Substitutions in a nanobody against a bacterial acyl carrier protein domain

The target is a bacterial phosphopantetheine-binding ACP domain-containing protein, or one domain of it: MTQTTYTAANISRIIKNYIIQEFMYDRVATDLTIDTLLIEEGIIDSMGIFRLITFLEEQFGFTIKPEEVVLESFETITAITGLVKTHLT

The starting binder is a nanobody (VHH), numbered sequentially along its chain: EVQLAESGGGLVEPGGSLRLSCAASGRDIGDGLLGWGRQAPGKQRELVATILPGGLETYVDSVKGRFTISRDNAKNTVYLQMNSLKPEDTAVYYCNAITRISVGRYEESWGQGTQVTVSS

Folding the sequences together gives this model.
Amino acid sequence: MTQTTYTAANISRIIKNYIIQEFMYDRVATDLTIDTLLIEEGIIDSMGIFRLITFLEEQFGFTIKPEEVVLESFETITAITGLVKTHLT
Amino acid sequence: EVQLAESGGGLVEPGGSLRLSCAASGRDIGDGLLGWGRQAPGKQRELVATILPGGLETYVDSVKGRFTISRDNAKNTVYLQMNSLKPEDTAVYYCNAITRISVGRYEESWGQGTQVTVSS
């Protein structure tokens, strides 16, 4: 049975694991936190944001709108988690 | 399927300007992540400018302040304004688009390229 309600902690963990796997595979990820500035620190670029969107849509079963694809929605895992939660409630 | 056609390349003297255009056909690119890459002889292709669907522009340091990416969704077109051109900017410039096919599925497309040569 698929859980239809995610907690913020579950969402954040899923996103963090994906980021480590896809964008930090050649780095030590010891300092990645939910408030790490992903774009400023070079962990994810604009192409990475778009690939992340694909992952989120598949993982959580929603469609992100073009107007939601802005810097403030994707700058931290906390921000991304918030975006996901708005689509799940 | 998205098809991309670049134009506007050519030979220009150092300090000159060029405006590249990239016309898309097949599908609307309004929800796409658009960009320009370049490949100099003997080097790997590098992405130099991108623009997100929400309008955020990014640039590599070597072109920041000199190049400007823009999009015109009504014309299904993306542009690269290149100012203060240097010999180091000599490359084939490629248009790039990542667009949505369906939920969770994306298509990445590159054009055939347009040559930019900066030389006296």

The site is mostly helical. The target's Met47 and Phe50 form a hydrophobic patch, with Ser46, Pro66, Val69 and Leu71 toward the binder's CDR2 and Thr54 and Glu57 toward its CDR3. Every structure and outcome here is computed, and none is measured. Each mutant is built on the baseline, the best design so far, and compared with it.

1. Is there any binding benefit from changing isoleucine 98 to glycine? None; it is a predicted liability. In the baseline, this CDR3 isoleucine rests against the target's Met47 and Phe50, whereas the mutant cannot be placed with confidence. Glycine has no side chain, so it probably leaves that hydrophobic patch uncovered.

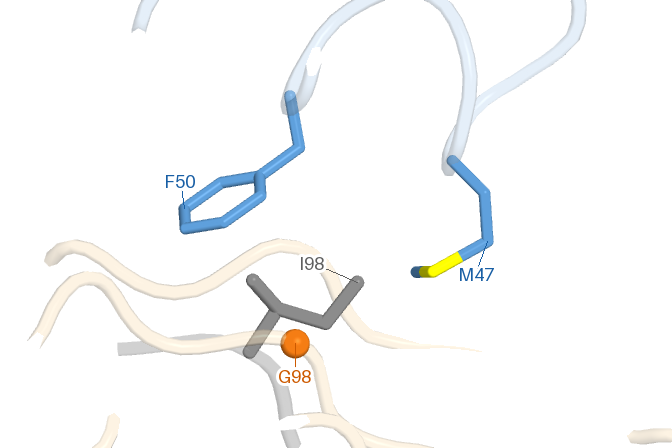
Isoleucine 98 to glycine beside target Met47 and Phe50, with the old side chain gray, the new orange and target residues blue. The close-ups each come from a single predicted structure, whose polar contacts are dashed; the text counts only contacts that most of the models share.

2. Is it true that a mutant with threonine 58 to valine and valine 103 to serine binds about as well as the baseline? True, as predicted, though its binding position is uncertain. The binder's Thr58, in CDR2, only grazes target Ser46, and its Val103, in CDR3, leans on target Glu57. Both contacts may be modest, or the effects may cancel. Neither substitution is kept.

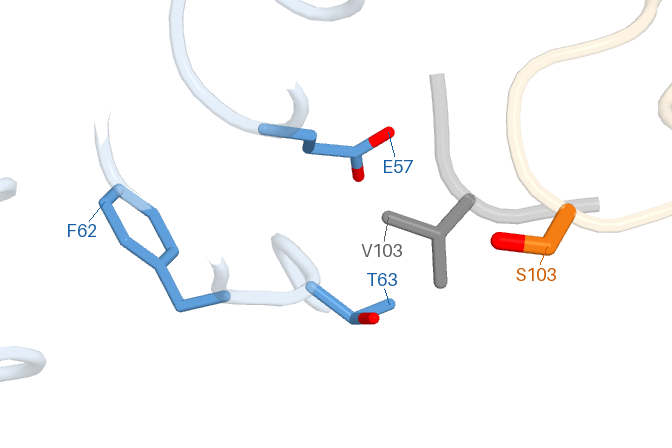
Valine 103 to serine, with target Glu57, Phe62 and Thr63.

3. Are isoleucine 98 to methionine and arginine 100 to histidine together favourable or unfavourable? Unfavourable for predicted binding. No reliable pose emerges. The baseline's Arg100, in CDR3, forms a salt bridge with target Glu57 and a hydrogen bond to the backbone of target Ile64. Histidine is shorter and mostly uncharged, while methionine is more flexible than isoleucine, so either could be responsible.

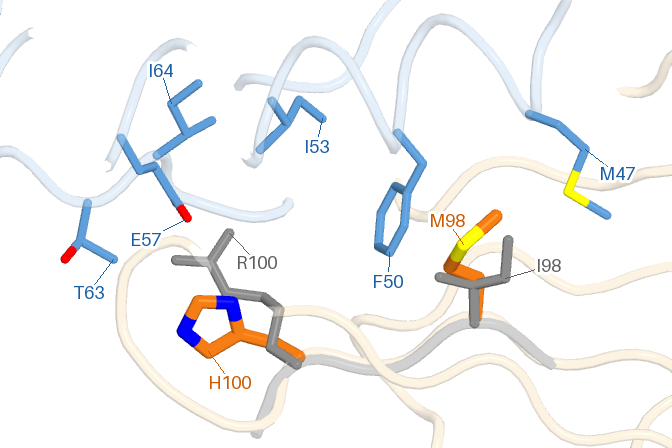
Arginine 100 to histidine and isoleucine 98 to methionine, overlaid on the baseline pose near target Met47, Phe50 and Glu57.

4. How does leucine 33 to valine change affinity for the target? It probably lowers it, by prediction. This CDR1 leucine touches the target's Ser46, Met47 and Phe50. The mutant's placement is unresolved, but valine is one carbon shorter and may not reach across the same surface.

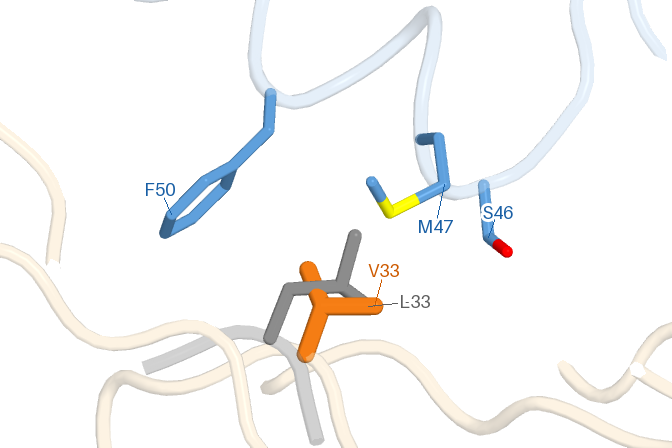
Leucine 33 to valine, with target Ser46, Met47 and Phe50.

5. Does binding gain anything from aspartate 31 to tyrosine with proline 53 to leucine? No, the pair is a predicted liability. The binder's Asp31, in CDR1, lies against target Pro66, and its Pro53, in CDR2, nestles among target Phe50, Pro66 and Val69. The mutant has no dependable pose. Added bulk or the loss of proline's rigidity could explain this, but the substitutions are not separated.

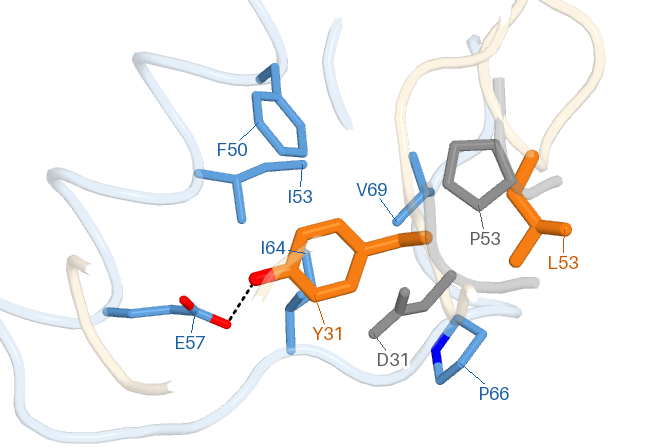
Aspartate 31 to tyrosine and proline 53 to leucine, near target Phe50, Pro66 and Val69.

6. True or false: does a mutant with threonine 50 to valine and glycine 54 to arginine match the baseline? False; it is predicted to bind worse. In the baseline's CDR2, Thr50 hydrogen-bonds to target Ser46, and Gly54 makes a backbone-to-backbone hydrogen bond with target Val69. Valine lacks the hydroxyl, and arginine may crowd the target's loop. With the mutant's pose uncertain, both explanations stay open.

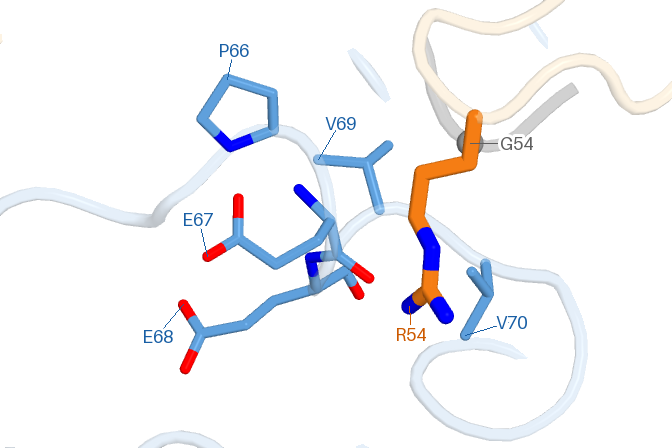
Glycine 54 to arginine, overlaid on the baseline pose beside target Pro66, Glu67, Glu68, Val69 and Val70.

7. Is glycine 54 to glutamate favourable or unfavourable? Unfavourable, the prediction says. The backbone pairing with target Val69 gives way to an uncertain placement. Mutants with either charge here fare worse, which suggests that this close approach needs glycine's small size or backbone freedom.

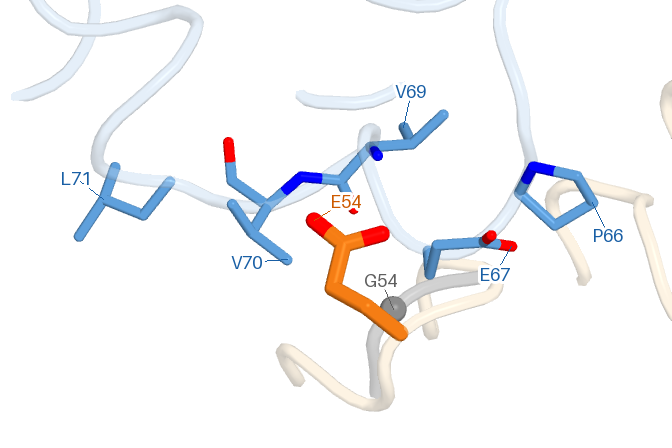
Glycine 54 to glutamate, overlaid on the baseline pose near target Pro66, Glu67, Val69 and Leu71.

8. How do glycine 32 to leucine and leucine 56 to isoleucine change affinity? They greatly raise the predicted affinity. In CDR2, Leu56 touches only target Leu71, but Ile56 meets target Ile39, Val69, Val70 and Leu71, so its branching seems to suit this hydrophobic cluster. Position 32, in CDR1, merely brushes target Phe50 before and after, though leucine could reshape the loop. The binder's Arg100 gains target Phe50, and its Val103 moves from target Glu57 to Thr54 and Glu58. The credit cannot be divided, and both substitutions enter the baseline.

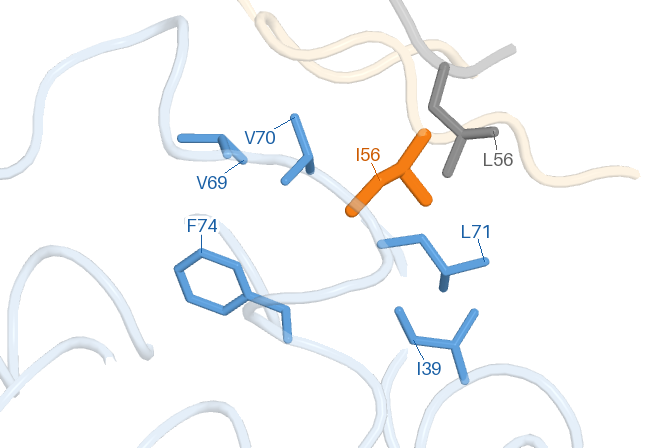
Leucine 56 to isoleucine, with target Ile39, Val69, Val70, Leu71 and Phe74.

9. Is there any benefit from threonine 58 to glycine with arginine 105 to lysine? None; predicted binding is far worse. The binder's Thr58 now hydrogen-bonds to target Ser46, which a glycine side chain cannot do, while Arg105 in CDR3 has no lasting target contact. Position 58 is the likelier cause, though the mutant gives no trustworthy pose to check.

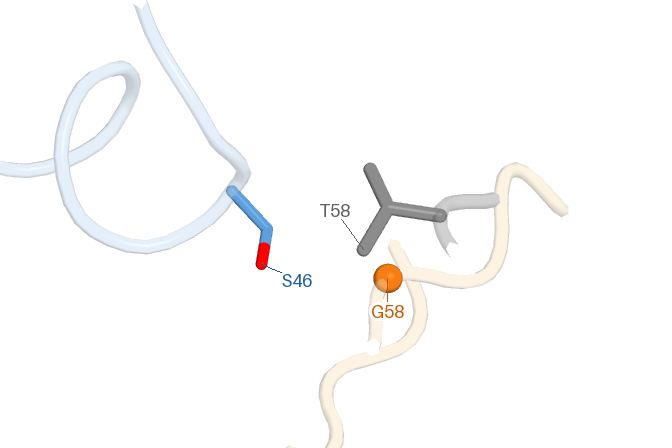
Threonine 58 to glycine, with target Ser46.

10. Does a mutant with isoleucine 98 to leucine and valine 103 to isoleucine bind about as well as the baseline? No, it is predicted to bind far worse. Leu98 still touches target Met47 and Phe50, and Ile103 keeps target Glu58 but loses Thr54. The binder's Leu33 also parts from target Met47. These small shifts suggest a poorer fit but do not fully explain so large a drop.

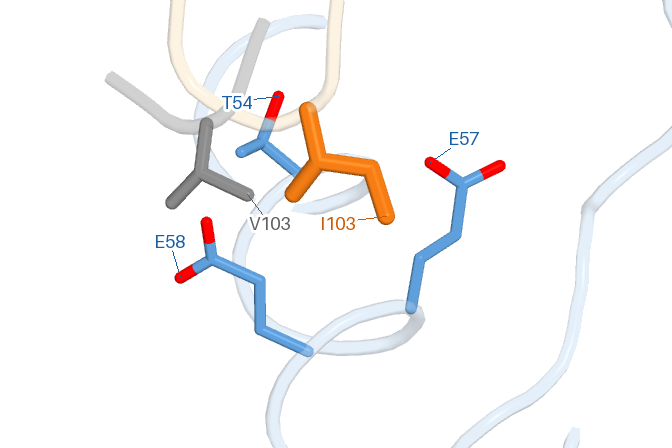
Valine 103 to isoleucine, with target Thr54, Glu57 and Glu58.

11. Is leucine 33 to phenylalanine with valine 103 to isoleucine favourable or unfavourable? Strongly unfavourable in the prediction. Both substitutions enlarge side chains already in contact, Leu33 with target Ser46, Met47 and Phe50, and Val103 with target Thr54 and Glu58. Crowding is plausible, but the mutant cannot be positioned reliably.

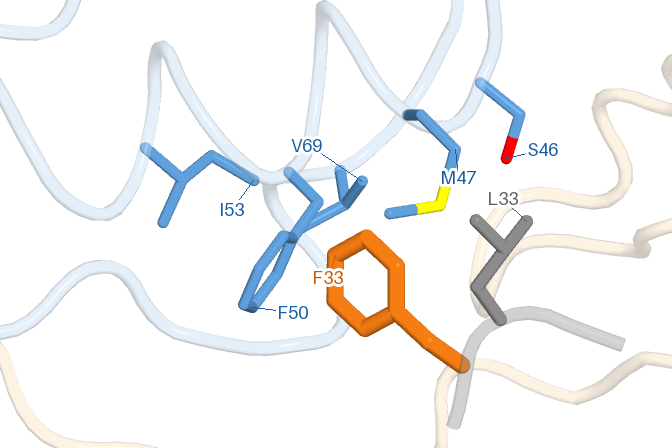
Leucine 33 to phenylalanine, with target Ser46, Met47, Phe50, Ile53 and Val69.

12. How does leucine 33 to phenylalanine alone change affinity? It sharply lowers the predicted affinity. The ring keeps target Phe50 and reaches Ile53 but abandons Ser46 and Met47. The binder's Leu52 and Ile56 gain target Val69 and Ile49 respectively, yet its Leu52 and Pro53 lose target Phe50, and its Val103 loses target Thr54. Since the smaller valine also fares worse, this position seems to need leucine's size and shape.

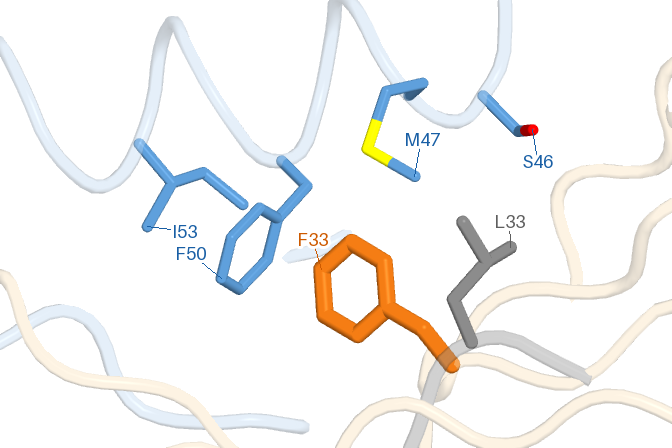
Leucine 33 to phenylalanine, with target Ser46, Met47, Phe50 and Ile53.

13. Does threonine 58 to glycine on its own bring any benefit? No, it is a large predicted liability, even without the lysine substitution. The hydroxyl that bonds to target Ser46 is gone, and the pose becomes uncertain. Valine was tolerated here in an earlier pair, so having a branched side chain may matter more than the bond.

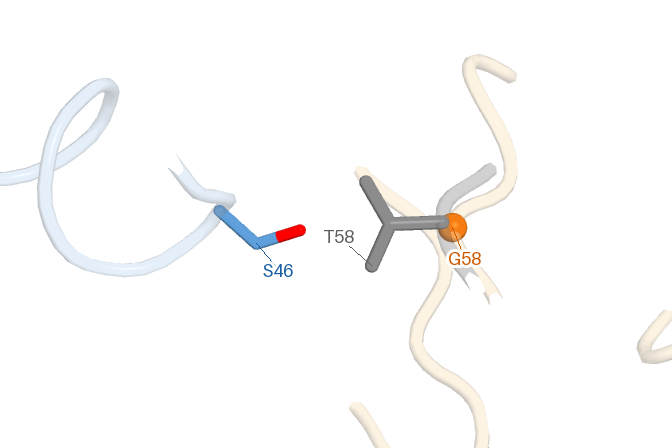
Threonine 58 to glycine, overlaid on the baseline pose beside target Ser46.

14. Is it true that the glycine 104 to tyrosine mutant and the baseline bind about equally? False; the mutant is predicted to bind better. This CDR3 glycine hardly reaches target Thr54, whereas tyrosine packs against it. The binder's Leu52 and Arg100 lose target Phe50, and its Val103 loses target Thr54, but covering the helix with a broad ring apparently outweighs that. Tyr104 joins the baseline.

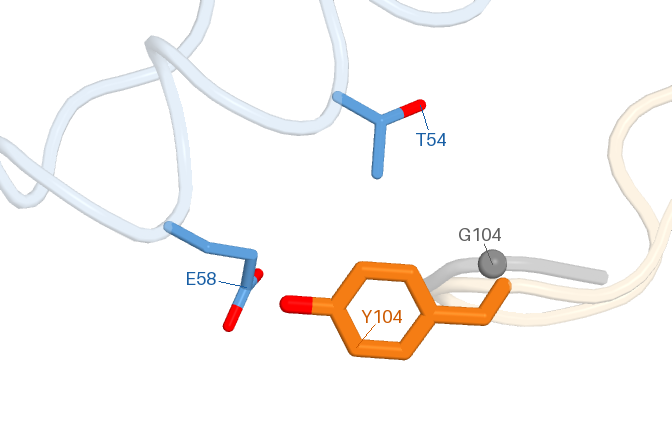
Glycine 104 to tyrosine, with target Thr54 and Glu58.

15. Is arginine 100 to asparagine favourable or unfavourable? Unfavourable for modelled binding. Asparagine keeps arginine's hydrogen bond to target Thr54, and it both touches target Phe50 and bonds to its backbone, but the salt bridge with target Glu57 disappears. The binder's Leu52 and Val103 regain their lost contacts, while its Tyr104 leaves target Thr54 and its Tyr106 leaves target Phe50 and Arg51. As with the histidine mutant, losing a long, positive side chain is a plausible cause.

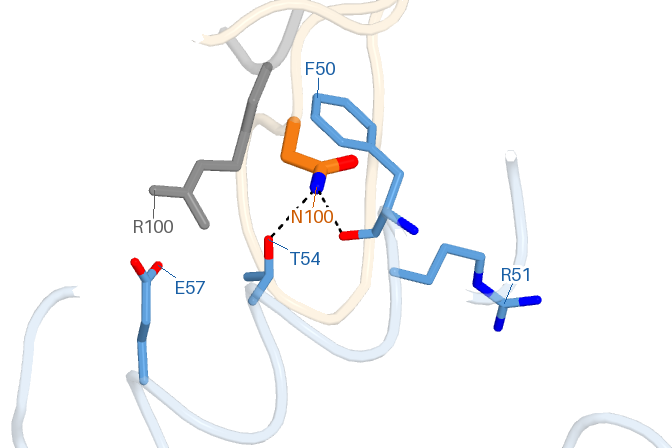
Arginine 100 to asparagine, with target Phe50, Arg51, Thr54 and Glu57.

16. How does leucine 33 to phenylalanine change affinity with Tyr104 present? It lowers the predicted affinity steeply. Leucine's fit against target Ser46, Met47 and Phe50 is replaced by no convincing pose, again suggesting that the ring is too bulky.

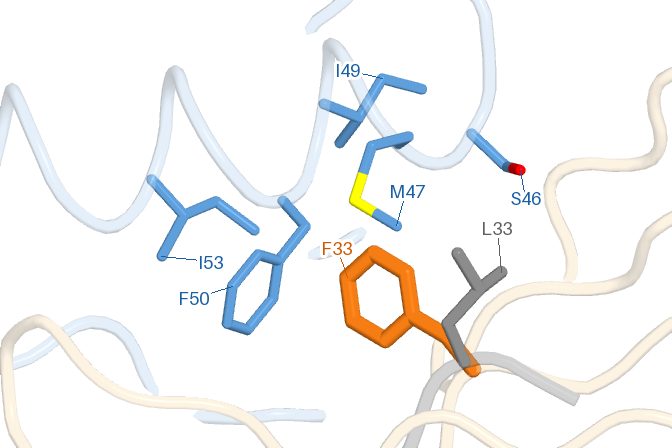
Leucine 33 to phenylalanine, with target Ser46, Met47, Ile49, Phe50 and Ile53.

17. Is there any benefit from isoleucine 98 to leucine alone? None; it is a major predicted liability. The binder adopts a different pose, with Leu98 against target Asn10, Arg13 and Ile14 instead of Met47 and Phe50. Every mutant with glycine, methionine or leucine here fares worse, so isoleucine's particular shape seems to matter beyond its hydrophobicity.

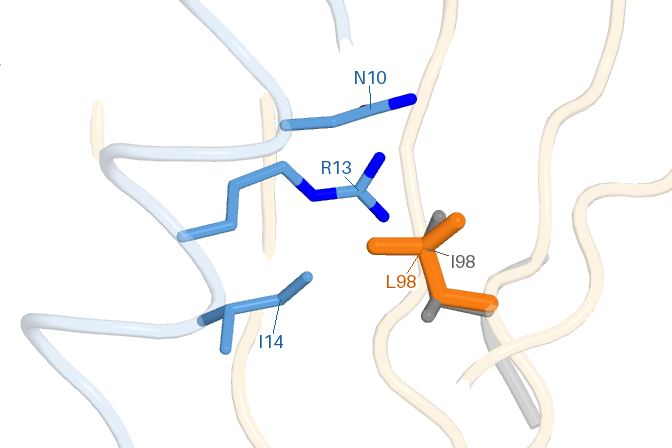
Isoleucine 98 to leucine beside target Asn10, Arg13 and Ile14, with the baseline binder overlaid on the mutant's pose.

18. With Tyr104 present, does the threonine 58 to glycine mutant bind about as well as the baseline? No, it is predicted to bind far worse. The binder's Thr58 only skims target Ser46 in this baseline, and the mutant's pose is unresolved. Contacts do not explain the drop; glycine may instead loosen the structure supporting CDR2.

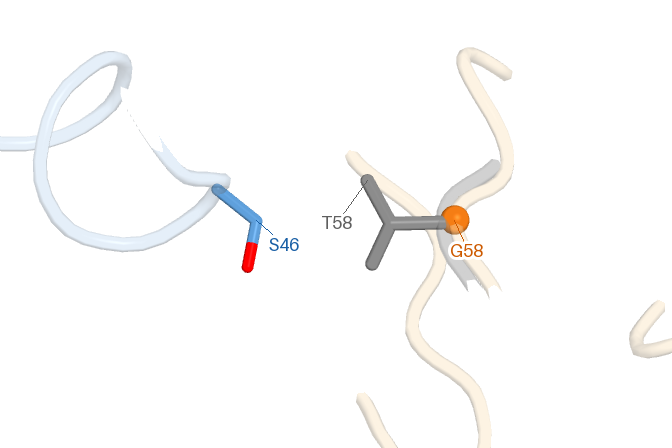
Threonine 58 to glycine, overlaid on the baseline pose with target Ser46.

The best design overall carries glycine 32 to leucine, leucine 56 to isoleucine and glycine 104 to tyrosine. It is predicted to bind far better than the start, and its modelled interface is moderately confident. Its sequence is: EVQLAESGGGLVEPGGSLRLSCAASGRDIGDLLLGWGRQAPGKQRELVATILPGGIETYVDSVKGRFTISRDNAKNTVYLQMNSLKPEDTAVYYCNAITRISVYRYEESWGQGTQVTVSS

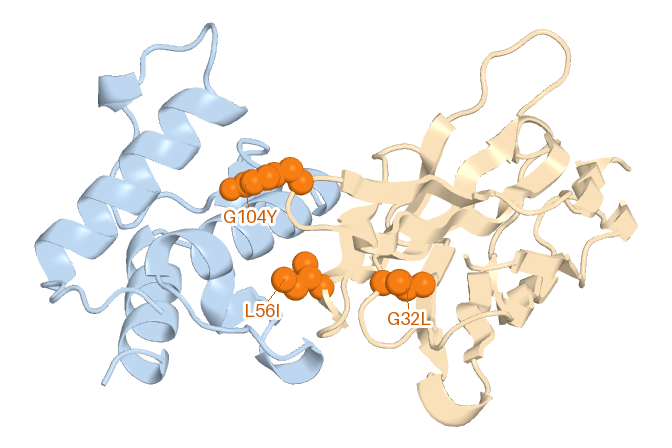
The whole final complex, with the target pale blue, the binder pale orange and the side chains that differ from the start as orange spheres.

What does this target want from a binder? The predictions favour closely fitted aliphatic side chains over the target's Met47 and Phe50, namely leucine at binder position 33 and isoleucine at 98. In CDR2 they favour glycine at 54 for backbone bonds to target Pro66 and Val69, and isoleucine at 56, tested only together with leucine at 32, against the cluster around target Leu71. The binder's Thr50, Leu52 and Pro53 complete that side, though none is tested alone. In CDR3 they favour arginine at 100 opposite target Glu57 and tyrosine at 104 on target Thr54, with the binder's Tyr106 also covering the helix. They argue against resizing or reshaping binder positions 33 and 98, adding a charged side chain at 54, removing the charge at 100, and putting glycine at 58, even where that position makes little contact.